Interviewer: The target is an SDR family NAD(P)-dependent oxidoreductase from a Geminicoccaceae bacterium.

Target sequence: MPDATLKDRVLLVTGASRGIGRAVALAAAREGAQVVAVARTKAALEELDDDLRAEGHALTLLPLDLKDGDAVDRLGPSLYHRFGRLDGLVHAAAEHGPLTPTWQLDPKALEATVALHAFSAQRLIRTLDPVLKAGEGGAAVFLKDADVPPGTPFMAAYAAAKAALEAVVQAYAAELATPRLRVRLHDPGPTGTRLWQARYPGRPIAEQATPDERAPAILDLLRGG

Starting minibinder: SESDKFQKYLFKEVQKRPPKEAIEVVIELIREFLRKQGISEKNVEMAVALFEYLIEASKKVAKDGKDLDSEQIMNIVKQVMKYIKTLVKKKKKQ

Here is the predicted structure of the unmutated complex.
Amino acid sequence: MPDATLKDRVLLVTGASRGIGRAVALAAAREGAQVVAVARTKAALEELDDDLRAEGHALTLLPLDLKDGDAVDRLGPSLYHRFGRLDGLVHAAAEHGPLTPTWQLDPKALEATVALHAFSAQRLIRTLDPVLKAGEGGAAVFLKDADVPPGTPFMAAYAAAKAALEAVVQAYAAELATPRLRVRLHDPGPTGTRLWQARYPGRPIAEQATPDERAPAILDLLRGG
Amino acid sequence: SESDKFQKYLFKEVQKRPPKEAIEVVIELIREFLRKQGISEKNVEMAVALFEYLIEASKKVAKDGKDLDSEQIMNIVKQVMKYIKTLVKKKKKQ
Repeated sequence: MPDATLKDRVLLVTGASRGIGRAVALAAAREGAQVVAVARTKAALEELDDDLRAEGHALTLLPLDLKDGDAVDRLGPSLYHRFGRLDGLVHAAAEHGPLTPTWQLDPKALEATVALHAFSAQRLIRTLDPVLKAGEGGAAVFLKDADVPPGTPFMAAYAAAKAALEAVVQAYAAELATPRLRVRLHDPGPTGTRLWQARYPGRPIAEQATPDERAPAILDLLRGG
Repeated sequence: SESDKFQKYLFKEVQKRPPKEAIEVVIELIREFLRKQGISEKNVEMAVALFEYLIEASKKVAKDGKDLDSEQIMNIVKQVMKYIKTLVKKKKKQ
């Protein structure tokens, strides 16, 4: 049996209703972590919780739109009140945005894509920094995507969103001089998700690693390594 | 809508043919449809460029190097139709 090193740790996972976020939430809860699962759709979170309850585990479900800044701002105080600390964050919320020539990209679509990935990350950092630092040490993991670098045609919204996310996270990481808090940008690699399908509609999702196969590396980062 | 009917028509035409022929037919049908909608030649060719890009991107990530089958081509059509619908909607506002 692997050591249950996440037992009793308080973890927040965004994008928890599908993809890598869901896989991380499931795997962490199975190891005995107290997982706060964040996603927009309550029904999708309830399905995840039902699966875990069948195995004797439970989640804290938090239906929340990460683009709702006021709701995100209340998150840190709420977690502190309930748990007294936060031992880890996994920011896995993602959307691809449209595939379109850049000069025809709807500014509202660009704004929404950047907001979900990058603006939400900055707000999460803002509201969670004190509660992540309240314990003996924590980890904040943000997912990058090396498959869509700047210059990828038709994907300006997604590439801009991921580049902005990386810049914000790298600045935060550099500001933590001798941190008990560890900040990580992690590329999970090609994964059979809706994002993959949007990019490669001519290939079956099953040709790629599953989200479940990508979760262990992220859990290692949360454990400290 | 006209775009939804066009998408169904593209699916039917892909299913009638070997995949290699289907790709060329899809390109020509996209051109014909968009020209009939009054879309500029620049934007017609951008729609074709997106289709060709997705064909090539899907081939390049193939672990086994296999050519695309009809179902895979239809999935690419579905993605390109999202862009085509934006062009048609924007034209109708003019």

Designer: All structures and binding outcomes here are computed, not measured.

Interviewer: How does a binder with Lys42 to Arg and Ser58 to Asp stack up against the start?

Designer: Ahead in predicted binding, so it becomes the working design. Both sit in helix 3. Arg42 rests on target Trp103, as lysine does. Asp58 keeps serine's hydrogen bond to the target's Gly202 backbone, adding contact with Tyr200 and a salt bridge and backbone hydrogen bond to Arg203. That charge pairing may help, though the mutations arrive together.

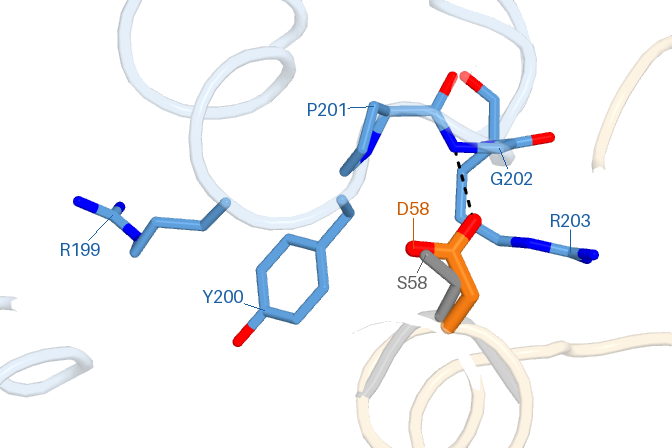
Ser58 to Asp near target Tyr200, Gly202 and Arg203, with the old side chain gray, the new orange and target residues blue. The close-ups each come from a single predicted structure, whose polar contacts are dashed; the text counts only contacts that most of the models share.

Interviewer: Would Arg42 to Ser tighten or loosen the grip?

Designer: Loosen it, the prediction says. Arginine lies against target Trp103, while serine makes no lasting contact, probably being too short to reach the ring.

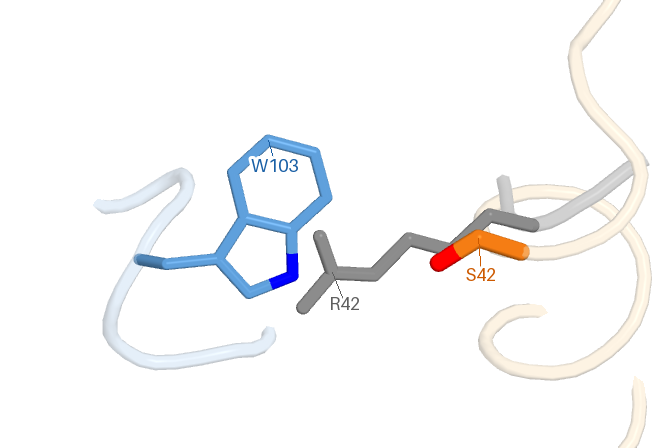
Arg42 to Ser beside target Trp103.

Interviewer: Is Asp58 to Gly worse than the working design?

Designer: Yes, predicted binding is far worse. Only a hydrogen bond from the binder's backbone to target Arg203 remains here. The salt bridge and packing disappear, and glycine may also destabilize the helix.

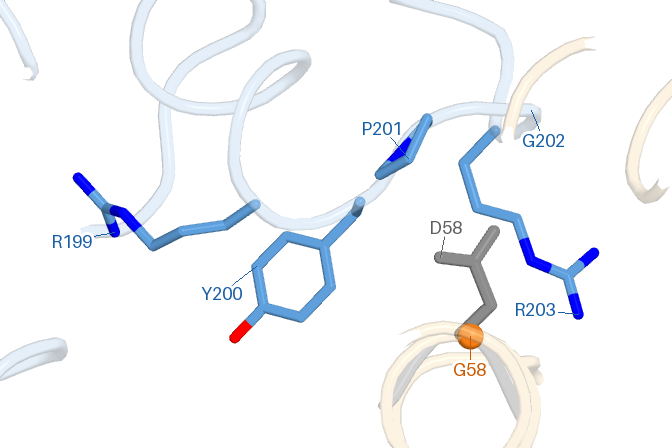
Asp58 to Gly near target Gly202 and Arg203.

Interviewer: Where does Asp58 to Leu with Leu87 to Phe land?

Designer: Far below the working design, with no reliable predicted binding arrangement. Leucine cannot supply aspartate's charge or side-chain hydrogen bonds, a plausible cause. But replacing Leu87, which grazes target Gln104 from helix 4, could contribute.

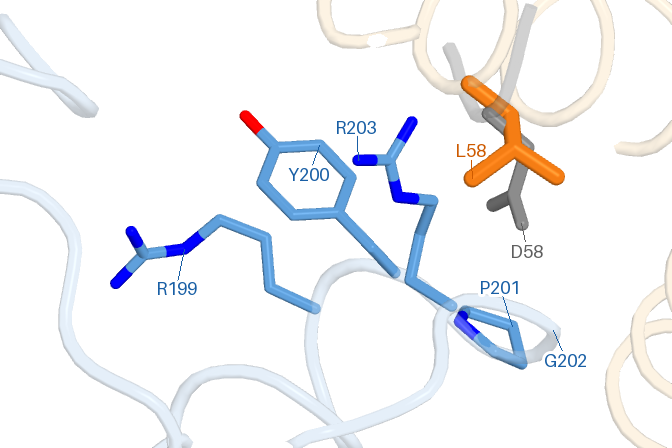
Asp58 to Leu near target Gly202 and Arg203.

Interviewer: Do Lys59 to Arg and Ala62 to Trp hurt binding?

Designer: No, they are predicted to help, and both carry forward. Position 59, in helix 3, holds no stable target contact either way. In the following loop, alanine only brushes target Arg203, whereas tryptophan's broad ring meets Trp196, Arg203, Glu207 and Gln208. That suggests Trp62 matters more, although it isn't tested alone. Binder Asp64 also pairs with Arg203, while Asp58 loses some contacts.

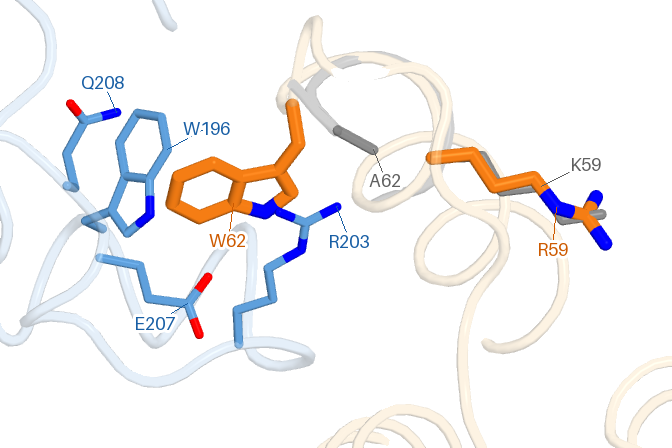
Ala62 to Trp and Lys59 to Arg, with target Trp196, Arg203, Glu207 and Gln208.

Interviewer: Is Leu54 to Met with Ile76 to Thr beneficial, detrimental or neutral?

Designer: Strongly detrimental in the prediction. Met54, in helix 3, keeps leucine's contact with target Leu99 and adds Pro201. Thr76, in helix 4, touches Pro201 as isoleucine does. These contacts hardly explain the drop, though polar threonine may suit the proline ring poorly.

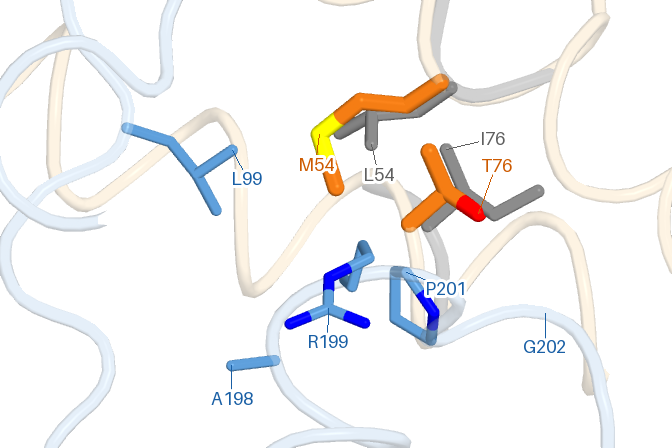
Leu54 to Met and Ile76 to Thr near target Leu99 and Pro201.

Interviewer: How does Asp58 to Asn with Arg59 to Lys compare?

Designer: It falls behind in modelled binding. Asn58 retains the contacts with target Tyr200 and Gly202 and adds hydrogen bonds to Arg199 and Arg203, while Lys59 just skims Arg203. Losing negative charge near that arginine might outweigh the extra bonds, but neither mutation is isolated.

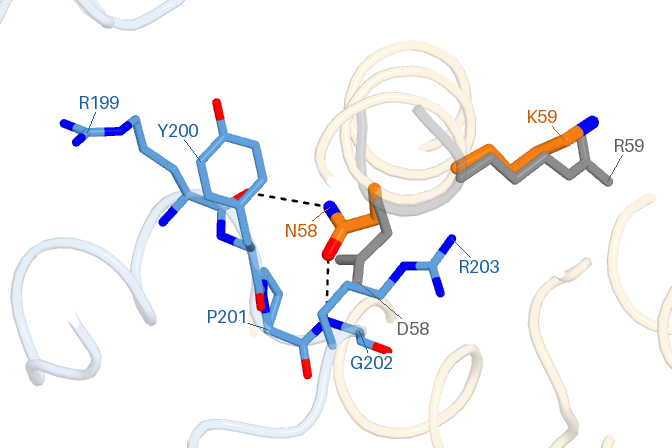
Asp58 to Asn and Arg59 to Lys near target Arg199, Gly202 and Arg203.

Interviewer: Would Leu50 to Thr with Ala57 to Lys tighten or loosen the hold?

Designer: Loosen it greatly, with no convincing complex predicted. In the working design, these helix 3 residues sit against target Phe154 and Tyr200, respectively. Threonine offers less hydrophobic surface, and lysine may not fit alanine's space.

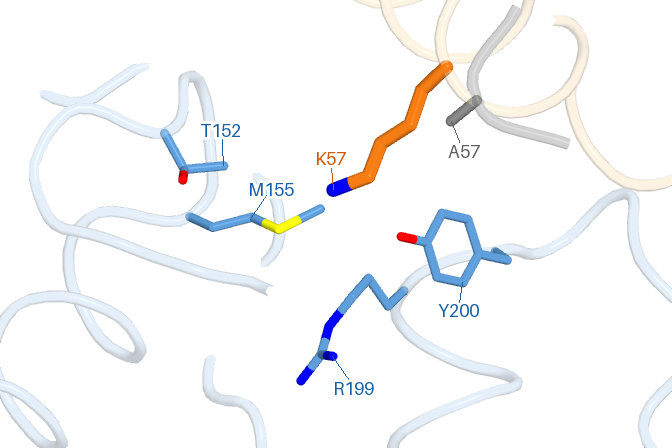
Ala57 to Lys near target Met155 and Tyr200.

Interviewer: Is the mutant with Arg42 to Ser and Leu50 to Val worse?

Designer: Yes, by prediction. Ser42 again loses target Trp103. Val50 keeps leucine's contact with Phe154 and adds Pro101. Since serine alone is already unfavorable, valine's effect is unclear.

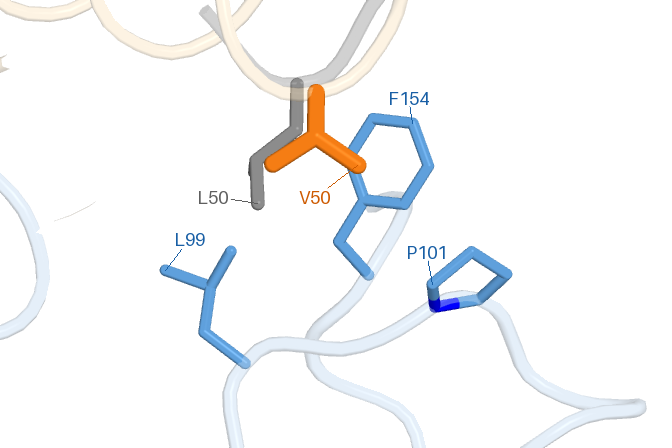
Leu50 to Val near target Pro101 and Phe154.

Interviewer: Where does Arg42 to Lys with Met46 to Gln land?

Designer: On par in computed binding, so the working design stays. Lysine rests on target Trp103 like arginine. Gln46, in helix 3, keeps touching Pro101 and swaps methionine's packing on Trp103 for a hydrogen bond. Both substitutions seem tolerable, unless their effects cancel.

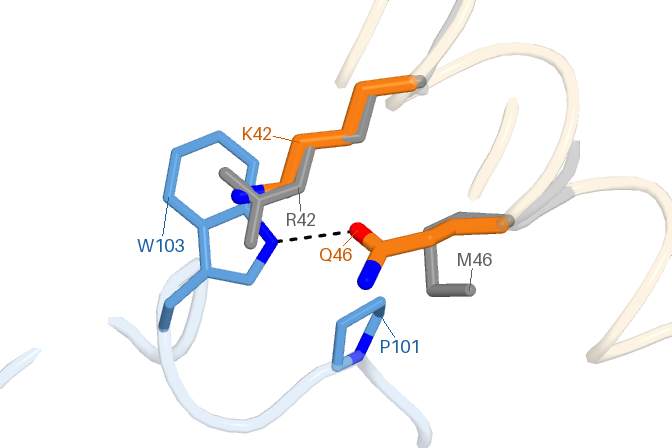
Met46 to Gln and Arg42 to Lys beside target Pro101 and Trp103.

Interviewer: Do Asn43 to Arg and Ile76 to Met hurt?

Designer: Yes, predicted binding suffers. In helix 3, Arg43 leans on target Trp103 and Gln104 but lacks asparagine's hydrogen bond to Gln104. Met76 only grazes Pro201, where isoleucine packs. Either loss could matter.

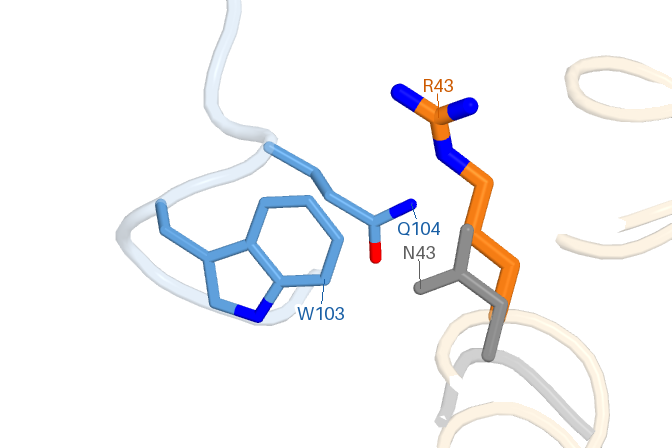
Asn43 to Arg beside target Trp103 and Gln104.

Interviewer: Which label fits Leu54 to Tyr with Gln79 to Leu?

Designer: Severely detrimental, as modelled, with no dependable placement on the target. Gln79, in helix 4, contacts target Leu99 and Pro201 and hydrogen bonds to the Ala198 backbone, a bond leucine's side chain cannot make. Tyrosine may also crowd Leu54's spot beside target Leu99.

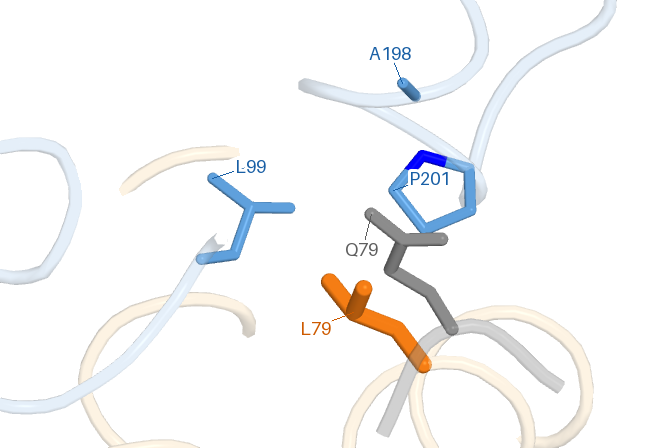
Gln79 to Leu near target Leu99, Ala198 and Pro201.

Interviewer: How does Val61 to Leu with Lys90 to Tyr stack up?

Designer: Roughly level in the prediction, and it isn't kept. At the end of helix 3, Leu61 retains target Tyr200 but loses Trp196. In helix 4, Tyr90 gives up lysine's faint contact with Gln104. Binder Asp58 trades other contacts for a salt bridge with Arg203, so gains and losses may balance.

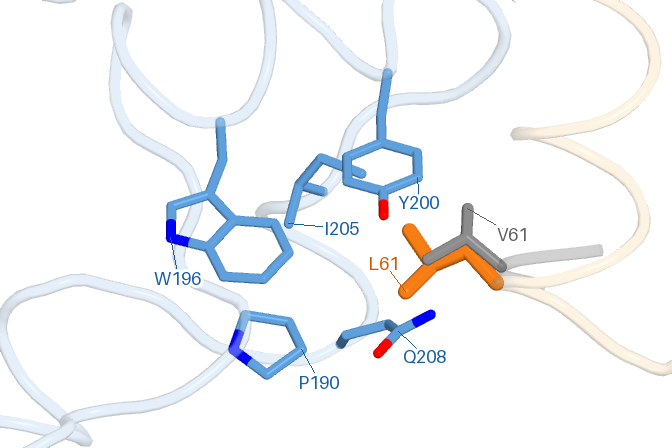
Val61 to Leu near target Trp196 and Tyr200.

Interviewer: Would Met46 to Gly tighten or loosen the grip?

Designer: It is predicted to tighten it, and this becomes the working design. Methionine presses on target Pro101 and Trp103, which glycine scarcely touches. However, binder Asn43 gains a hydrogen bond to Trp103, and binder Ala49 reaches Phe154. Removing bulk may let the helix settle better, even though binder Tyr83 loses its hydrogen bond to Gln104.

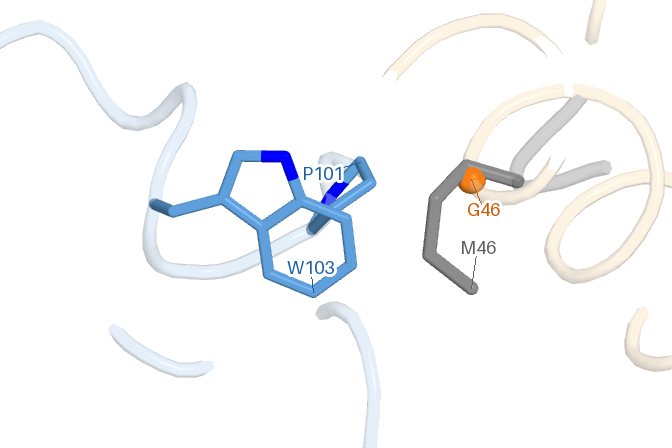
Met46 to Gly beside target Pro101 and Trp103.

Interviewer: Is Arg42 to Leu with Tyr83 to Asp worse?

Designer: Yes, much worse in predicted binding. Leu42 still meets target Trp103. In helix 4, Tyr83 covers target Thr100, Pro101 and Gln104, while aspartate reaches only Thr100, albeit with a hydrogen bond. Losing the ring is a likely cause, though Leu42 may share the blame.

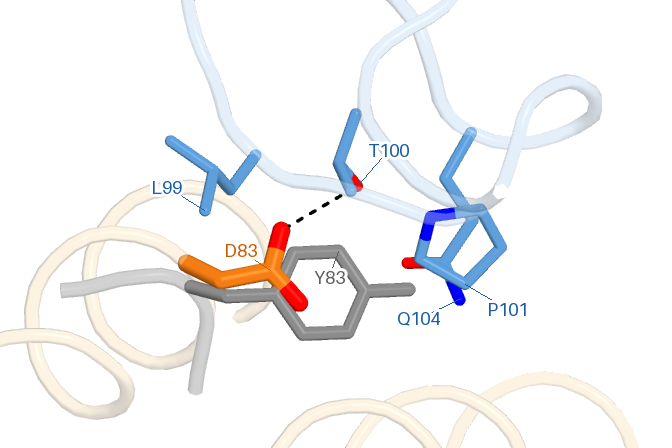
Tyr83 to Asp near target Thr100, Pro101 and Gln104.

Interviewer: Where does Ala57 to Val with Gln72 to Glu land?

Designer: Far lower in modelled binding. Val57 still touches target Tyr200. Glu72, in helix 4, keeps glutamine's contacts with Gly202 and Arg203 and adds a salt bridge to Arg203. Binder Asp58 also pairs with Arg203 but loses Tyr200 and Gly202. Valine's bulk may shift the helix, or the acids may compete for one arginine.

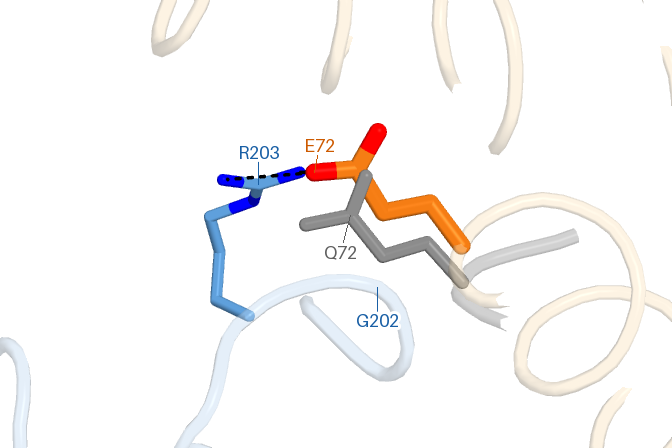
Gln72 to Glu beside target Gly202 and Arg203.

Interviewer: Do Asn43 to Ser and Ile76 to Met hurt binding?

Designer: Yes, in the prediction. Ser43 keeps the hydrogen bond to target Gln104 but loses the one to Trp103. Met76 again makes only glancing contact with Pro201. Both mutants carrying it fall behind, which points toward isoleucine without isolating it.

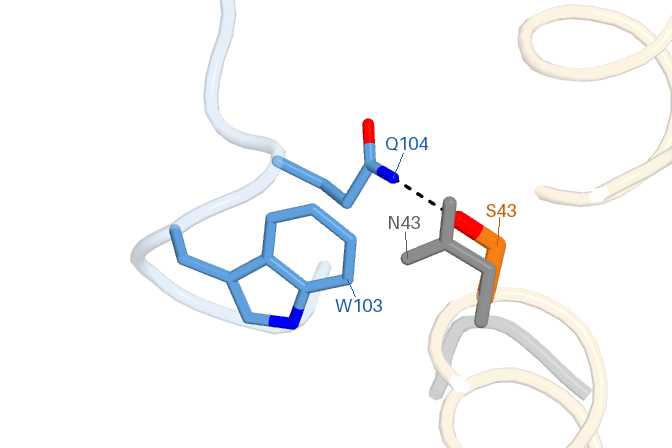
Asn43 to Ser beside target Trp103 and Gln104.

Interviewer: Which design is best overall?

Designer: The one combining Lys42 to Arg, Met46 to Gly, Ser58 to Asp, Lys59 to Arg and Ala62 to Trp. It is predicted to bind far better than the start, with a confidently modelled interface.

Its sequence: SESDKFQKYLFKEVQKRPPKEAIEVVIELIREFLRKQGISERNVEGAVALFEYLIEADRKVWKDGKDLDSEQIMNIVKQVMKYIKTLVKKKKKQ

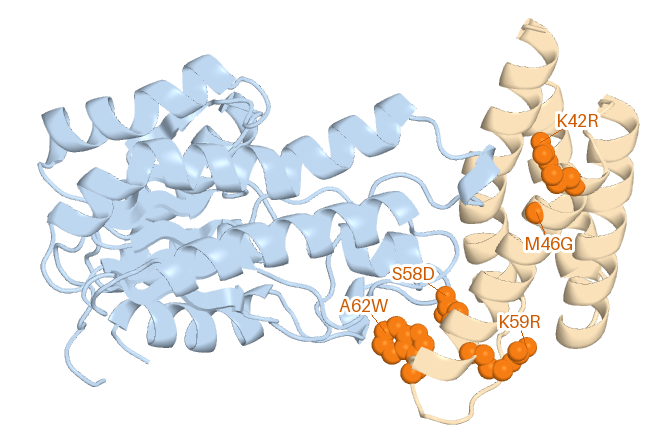
The final complex, with the target pale blue, the binder pale orange and side chains that differ from the start as orange spheres.

Interviewer: What does this target want from a binder?

Designer: Around target Trp103 and Gln104, the predictions favor a long side chain such as arginine at binder position 42, hydrogen-bonding Asn43, tiny Gly46 and aromatic Tyr83. Binder Leu50 and Tyr53 provide hydrophobic cover for target Phe154.

Along the target's stretch from Trp196 to Gln208, they favor small Ala57, acidic Asp58, a broad ring at 62, hydrophobic Ile76 and Gln79 for its bond to the target backbone, with Asp64 pairing with target Arg203.

They disfavor serine at 42 and glycine at 58. Less certainly, because those mutations come in pairs, they argue against other uncharged residues at 58, enlarging Ala57, replacing Leu54, Ile76, Gln79 or Tyr83, and adding another acid at 72.